Student: The target is an endonuclease domain-containing protein from Saprospirales. Its sequence: MTKSEACMWKYLLSRRQMKGYQFRRQRPIGSYIVDFVCLPLKLIIEVDGLTHESEDACRRDKKRDKRLSDMGFTTLRFSSWEVLNKIDDVSIIIGDWITSNALVPPPGPRQRGRS

The starting binder is a nanobody: QVQLQESGGGLVAAGGSLRLSCAASGNGFSDKALGWYRQAPGKERELVASIDEDGDADYADSVKGRFTISRDNAKNTVYLAMASLKPEDTAVYYCAAGQEYVDPITLRFVLRADYWGQGTQVTVSS

The predicted pose of the binder on its target:
């Protein structure tokens, strides 16, 4: 896991911090391994490294996003630089997408009291 | 390679509780999703509960609210706390480790179990 992926996880997505939704990281879906996924939202979040700066990487990303879209997923994609330098803006973008697009409320509180 | 050994099975009265433990040896325990499967006589082995590398758990509908899976990476151990046991819970329980993935047809998390324990018998008397 890259530094930027670790930052995304720690500061935005883990422990239901993003509006109460539970994300999973590094999950195969079909032939793809996605950085982060929230199944109730059908939301994928990707953090692009330096290898995504070429035309070939951009074309592969579009093909991947289209195939995942055919399964019902939406992909939000951020650069490593944005995550490392603009984490508050990234948080707002993800949060606004959830507010505008969630058709299912977050699951009720997790089972608690078993510390 | 991961080696798994279950313990804690036994005979218990209906309504009772048991706690299964599964100790792992070898490398890479903390990177794996873990699960408990069970197999009753004449039935297929079924996934009962799973827990991912970050501690997020999923349960079969038949045990939700009664069973709790947990993991302790410092001790390389996964647990299954079983409460409100029913005769239908009688089975051999197997610990498993592997990779969690999303089934592209059902859109659910599924465990691909690469490693298995030997199993421990749980018998719930009526």
């Amino acid at each position: 896991m890259t530094k930027s992926e670790a930052c995304m996880w720690k500061y935005l997505l883990s422990r239901r911090q993003m509006k109460g939704y539970q994300f999973r990281r590094q999950r195969p879906i079909g032939s793809y391994i996605v950085d982060f996924v929230c199944l109730p939202l059908k939301l994928i979040i990707e953090v692009d490294g330096l290898t995504h700066e070429s035309e070939d990487a951009c074309r592969r990303d579009k093909k991947r996003d289209k195939r995942l879209s055919d399964m019902g997923f939406t992909t939000l994609r951020f650069s490593s630089w944005e995550v490392l330098n603009k984490i508050d803006d990234v948080s707002i973008i993800i949060g606004d997408w959830i507010t505008s697009n969630a058709l299912v409320p977050p699951p009720g509180p997790r089972q608690r009291g078993r510390s | 390679q991961v080696q798994l050994q279950e313990s804690g099975g036994g005979l218990v009265a209906a309504g009772g509780s048991l706690r299964l433990s599964c100790a792992a040896s070898g490398n890479g325990f903390s990177d794996k999703a873990l699960g408990w499967y069970r197999q009753a006589p004449g039935k297929e082995r079924e996934l009962v509960a799973s827990i991912d590398e970050d501690g997020d758990a999923d349960y079969a509908d038949s045990v939700k609210g009664r069973f709790t899976i947990s993991r302790d990476n410092a001790k390389n151990t996964v647990y299954l706390a079983m409460a409100s046991l029913k005769p239908e819970d009688t089975a051999v329980y197997y610990c498993a480790a592997g990779q969690e993935y999303v089934d592209p047809i059902t859109l659910r998390f599924v465990l691909r179990a690469d490693y298995w324990g030997q199993g421990t018998q749980v018998t719930v008397s009526s």

What site does it cover?

Tutor: Acidic residues in the binder's CDR2 and CDR3 loops face the target's R24 and R27, while CDR3 also covers a hydrophobic patch including P28, I29, L39, M71 and F73. Numbering is sequential along each chain, with no antibody scheme. All structures and binding outcomes here are predicted rather than measured.

Student: What does A57->P/F109->Y do to the binder?

Tutor: A57 has no steady contact, and F109 lies against target R24, R27, V37 and L39. The variant is predicted to bind more tightly, so it becomes the incumbent, the design that further swaps build on. P57 grazes R24, and Y109 rests on R24 and L39. Proline may stiffen CDR2, and tyrosine adds a hydroxyl, but their effects cannot be separated.

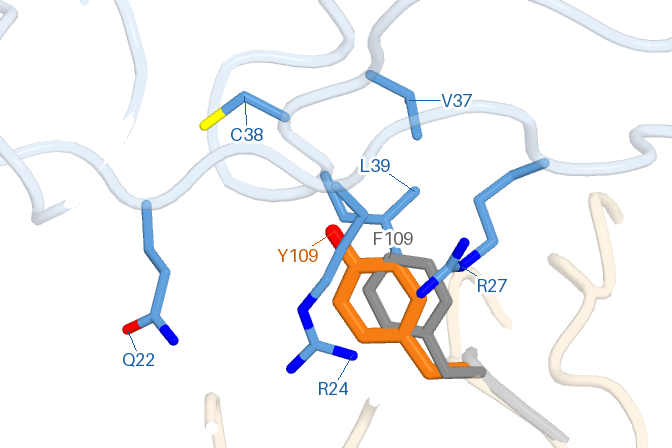
F109->Y near target R24 and L39, with the old side chain gray, the new one orange and target residues blue. Only one of the repeated predictions is pictured each time, with dashes for its possible hydrogen bonds; the text counts only contacts that most of the models share.

Student: And E53->D/E100->F/V102->I?

Tutor: E53 forms a salt bridge with target R27, and E100 with R24 and R27. V102 touches target I29 and L39 and hydrogen-bonds to P28, backbone to backbone. Predicted affinity decreases sharply. No reliable pose emerges, so lost charge pairing and crowding are only guesses.

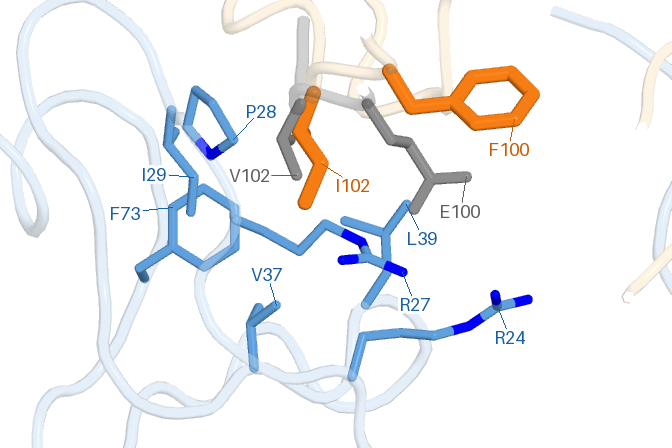
V102->I and E100->F beside target R24, R27, P28 and I29.

Student: What about E100->T/Y101->S?

Tutor: E100 pairs with those arginines, and Y101 leans on target P28. This variant is predicted to bind much more weakly. The binder shifts, with S101 still at P28 and T100 hydrogen-bonding to R27. Threonine may be too short to engage both arginines.

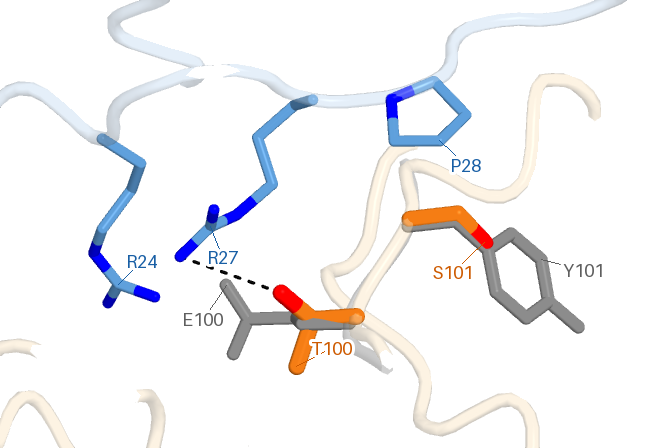
E100->T/Y101->S with target R24, R27 and P28.

Student: How does D56->L/P104->V/L107->M fare?

Tutor: D56 sits against target Q22 and R24, P104 against M71, and L107 against K42 and F73. Predicted affinity increases, making this the incumbent. Each replacement keeps those neighbours, while binder D52 loses R24 and E100 gains packing there. Leucine may suit the nonpolar stems of Q22 and R24, though no swap earns individual credit.

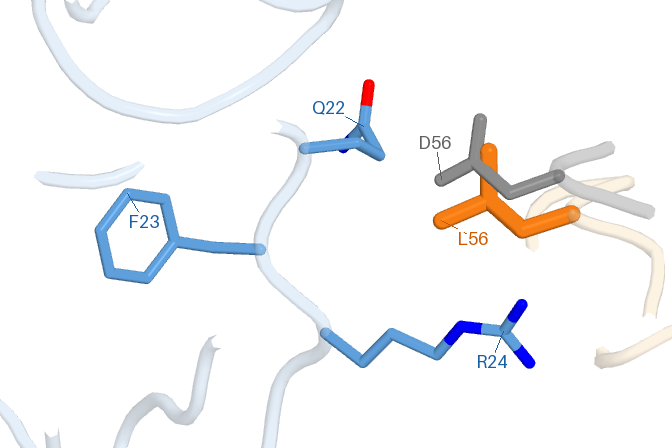
D56->L beside target Q22, F23 and R24.

Student: What happens with E100->Q/M107->A?

Tutor: E100 bridges target R24 and R27, and M107 contacts K42 and F73. Predicted affinity is essentially unchanged, and the incumbent stays. Q100 hydrogen-bonds to both arginines, A107 only brushes target L39 and K42, and binder D58 gains a salt bridge to R24. A neutral polar side chain of glutamate's length apparently can serve, perhaps helped by D58.

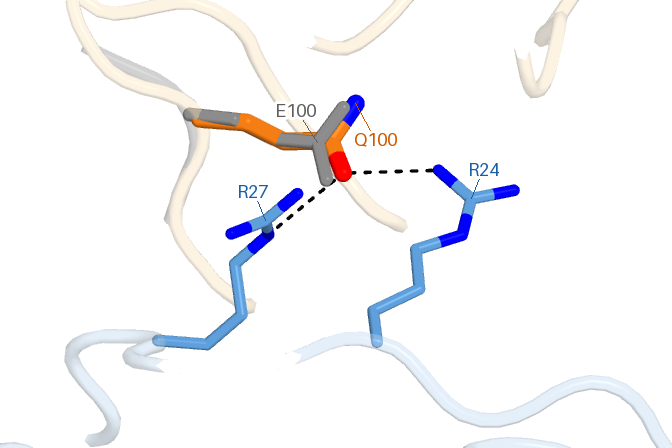
E100->Q facing target R24 and R27.

Student: And Y101->M/V102->S/Y109->R?

Tutor: Y101 and V102 cover target P28, I29 and L39. Y109 touches R24 and L39 and, in this incumbent, hydrogen-bonds to the L39 backbone. The swaps are predicted to diminish binding greatly. There is no dependable pose, but serine plausibly gives up hydrophobic cover, and arginine could be repelled by R24.

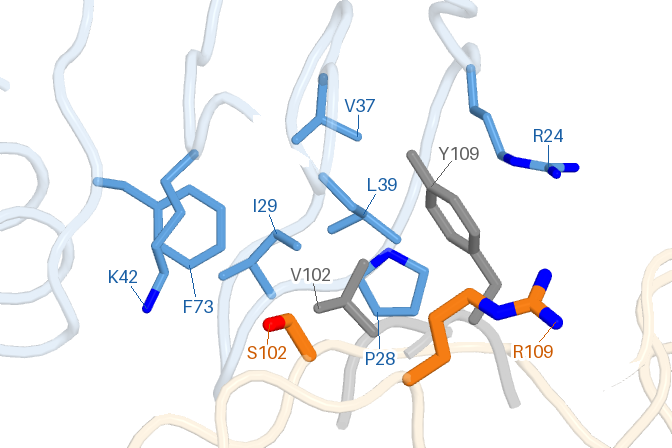
V102->S and Y109->R near target R24, I29 and L39.

Student: What about D52->G/I105->D/V110->S?

Tutor: D52 makes a salt bridge with target R27, whereas I105 and V110 have no stable partner. Together the swaps are predicted to boost binding, giving a new incumbent. None of the new residues holds a steady contact, but binder D54 switches its salt bridge from target R25 to R27. Glycine may let CDR2 adjust, although the contacts do not clearly explain the gain.

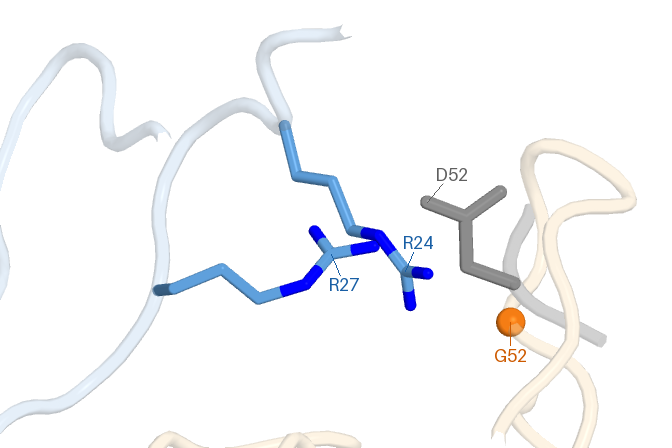
D52->G near target R24 and R27.

Student: What comes of P57->T/Y109->L?

Tutor: P57's backbone hydrogen-bonds to target R24, and Y109 meets R24 and L39. Predicted affinity decreases steeply. T57 keeps its bond and L109 keeps the packing, but the hydrogen bond to L39's backbone disappears. That suggests tyrosine matters, though losing proline's rigidity could also contribute.

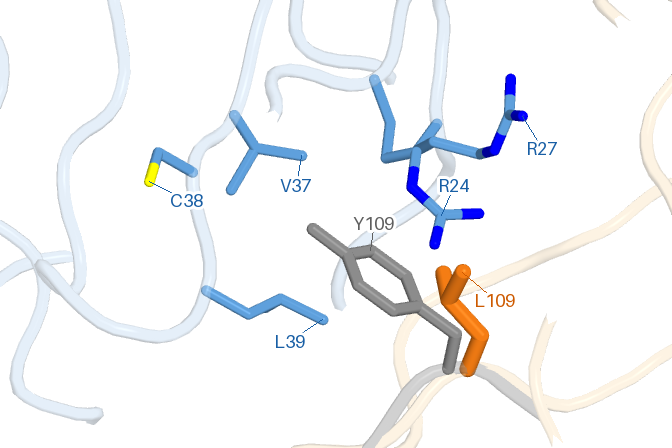
Y109->L among target R24, V37, C38 and L39.

Student: And P57->A/V102->D/Y109->L?

Tutor: The old residues hydrogen-bond to target R24, P28 and L39, respectively. This combination is predicted to bind far more weakly. Its placement is uncertain, but burying aspartate beside target I29 and L39 would probably be costly.

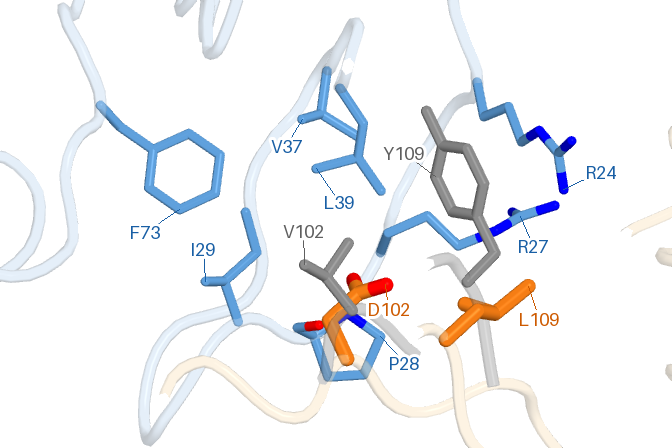
V102->D and Y109->L near target I29 and L39, overlaid on the incumbent's pose.

Student: How about E53->D/L56->D/Y109->L?

Tutor: E53 pairs with target R27, L56 rests on Q22 and R24, and Y109 bonds to L39. The swaps are predicted to diminish binding substantially. In a shifted pose, D53 loses R27, D56 merely skims Q22, F23 and R24, and L109 packs without the hydrogen bond. Shorter reach and poorer packing may both contribute.

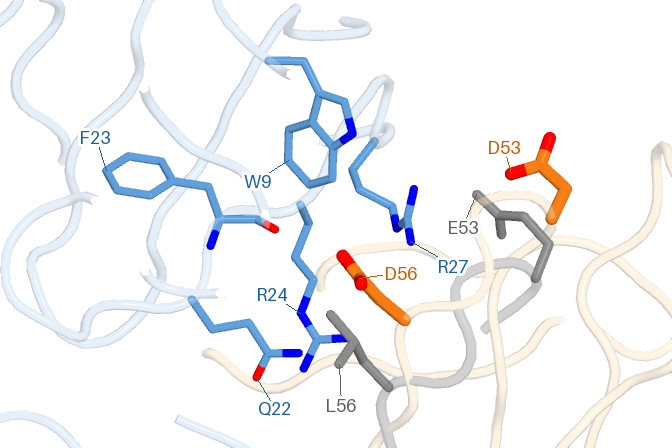
L56->D and E53->D with target Q22, R24 and R27.

Student: What does L56->N/E100->D/V104->P do?

Tutor: L56 touches target Q22 and R24, E100 both arginines, and V104 M71. There is a large decrease in predicted affinity. D100 retains the salt bridges, P104 still meets M71, and N56 bonds to target F23's backbone. However, binder D54 loses its bridge to R27, and P57 its bond to R24. The shorter acid or the missing leucine may unsettle CDR2.

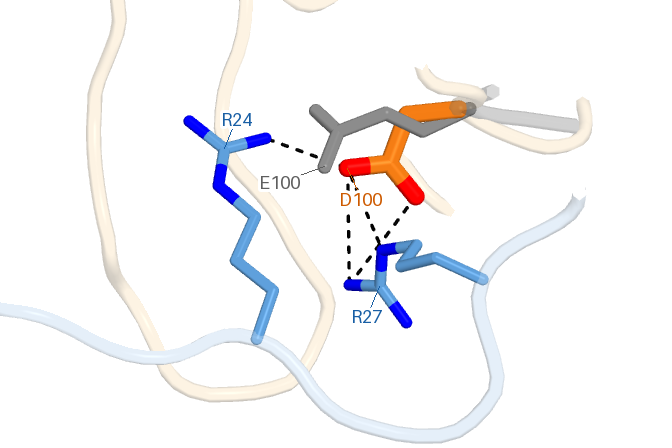
E100->D facing target R24 and R27.

Student: And L56->T/V104->W/R112->V?

Tutor: L56 lies on target Q22 and R24, V104 lies on M71, and R112 grazes P28. The variant is predicted to bind much more weakly. No trustworthy pose shows why, though tryptophan may be too bulky beside M71.

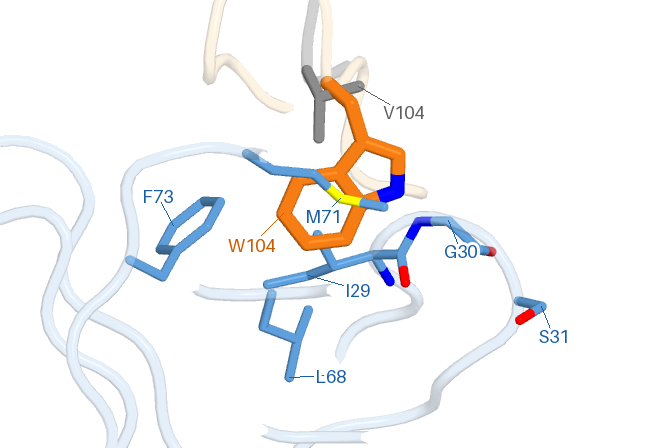
V104->W near target I29, M71 and F73, overlaid on the incumbent's pose.

Student: What about L56->Y/Y101->F/V102->T?

Tutor: L56 contacts target Q22 and R24, Y101 contacts P28, and V102 spans P28, I29 and L39. Predicted affinity decreases greatly. The binder moves: Y56 keeps its neighbours, F101 leaves P28, and T102 bonds to P28's backbone and touches L39 but loses I29. Threonine resembles valine in shape, so its polarity may be the problem.

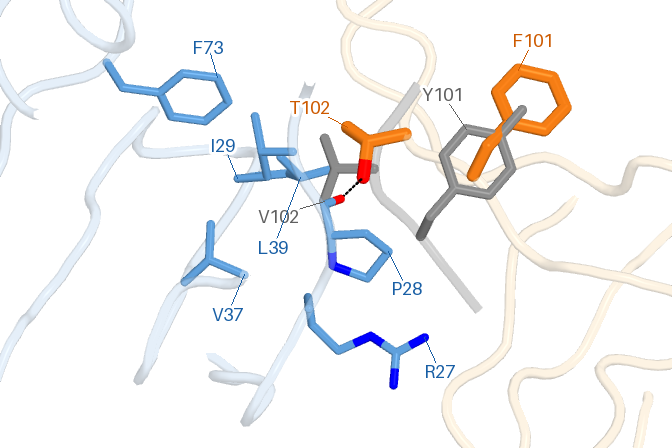
V102->T and Y101->F beside target P28, I29 and L39.

Student: How does D54->N/R108->S/R112->Q fare?

Tutor: D54 pairs with target R27, while binder R108 and R112 lightly touch L39 and P28, respectively. These swaps are predicted to diminish binding severely. The pose is unresolved. Neutralizing D54 could matter, or the binder's arginines might support CDR3's shape.

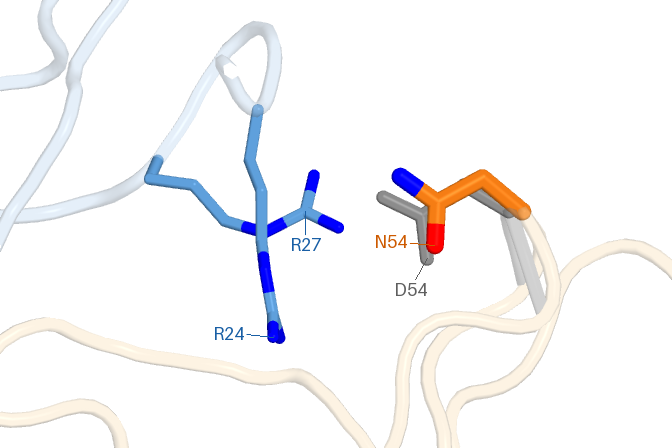
D54->N near target R24 and R27, overlaid on the incumbent's pose.

Student: And E53->W/L56->Y/V104->M?

Tutor: E53 bridges to target R27, L56 meets Q22 and R24, and V104 meets M71. This design is predicted to bind far more weakly. W53 settles against target R25, Y56 adds W9, and M104 adds I29. The extra contacts apparently fail to offset the lost salt bridge or the cost of fitting larger residues.

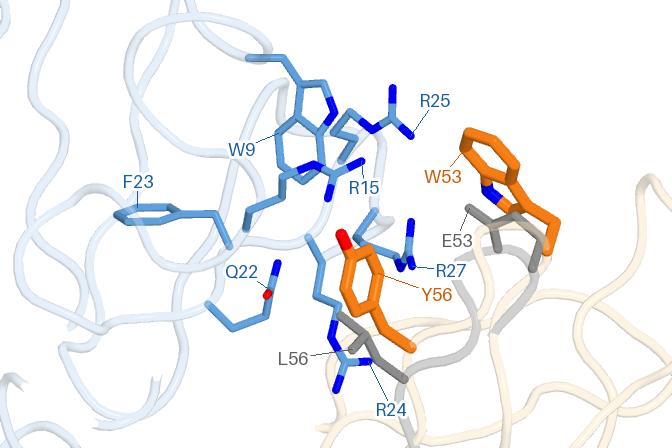
L56->Y and E53->W with target W9, Q22, R25 and R27.

Student: What happens with E100->R/Y101->P/V102->F?

Tutor: This stretch engages target R24, R27, P28, I29 and L39. Predicted affinity decreases sharply. Without a credible pose the reasons are speculative: arginine faces like charges, proline may distort the neighbouring backbone bond, and phenylalanine may not fit.

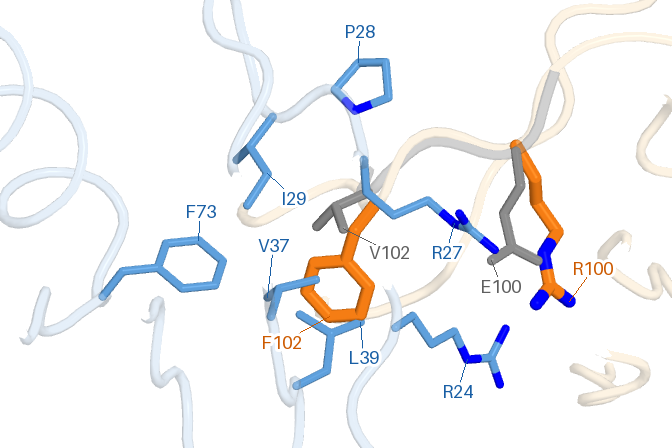
V102->F and E100->R near target R24, R27 and I29, overlaid on the incumbent's pose.

Student: Which design is best overall?

Tutor: The incumbent carrying D52->G/D56->L/A57->P/P104->V/I105->D/L107->M/F109->Y/V110->S. It is predicted to bind much more tightly than the start, with a confidently modelled interface. Its sequence: QVQLQESGGGLVAAGGSLRLSCAASGNGFSDKALGWYRQAPGKERELVASIGEDGLPDYADSVKGRFTISRDNAKNTVYLAMASLKPEDTAVYYCAAGQEYVDVDTMRYSLRADYWGQGTQVTVSS

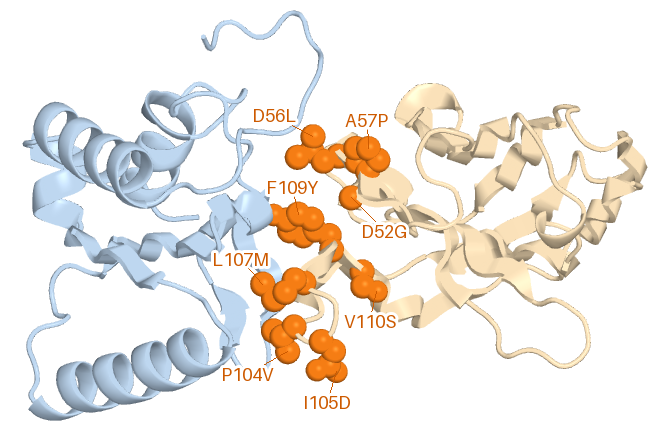
The final complex, with the target pale blue, the binder pale orange and side chains that differ from the start as orange spheres.

Student: What does this target want from a binder?

Tutor: The predictions favor polar partners for its arginines beside well-fitted hydrophobic packing, although grouped swaps leave individual preferences tentative. Binder E53 and D54 supply acids for target R27, while position 100 reaches both R24 and R27 with glutamate, or possibly glutamine.

On the hydrophobic side, they favor binder V102 against target I29 and L39 with its backbone bonded to P28, Y101 over P28, and Y109 bonded to L39's backbone. Binder L56 and P57 suit the edge at target Q22 and R24, and a compact V104 suits M71. Position 107 seems more tolerant.

The predictions disfavor combinations that make 102 polar or larger, shorten 100 or make it aromatic or positive, remove the ring at 109, disturb the acids at 53 and 54, or add bulk at 56 and 104.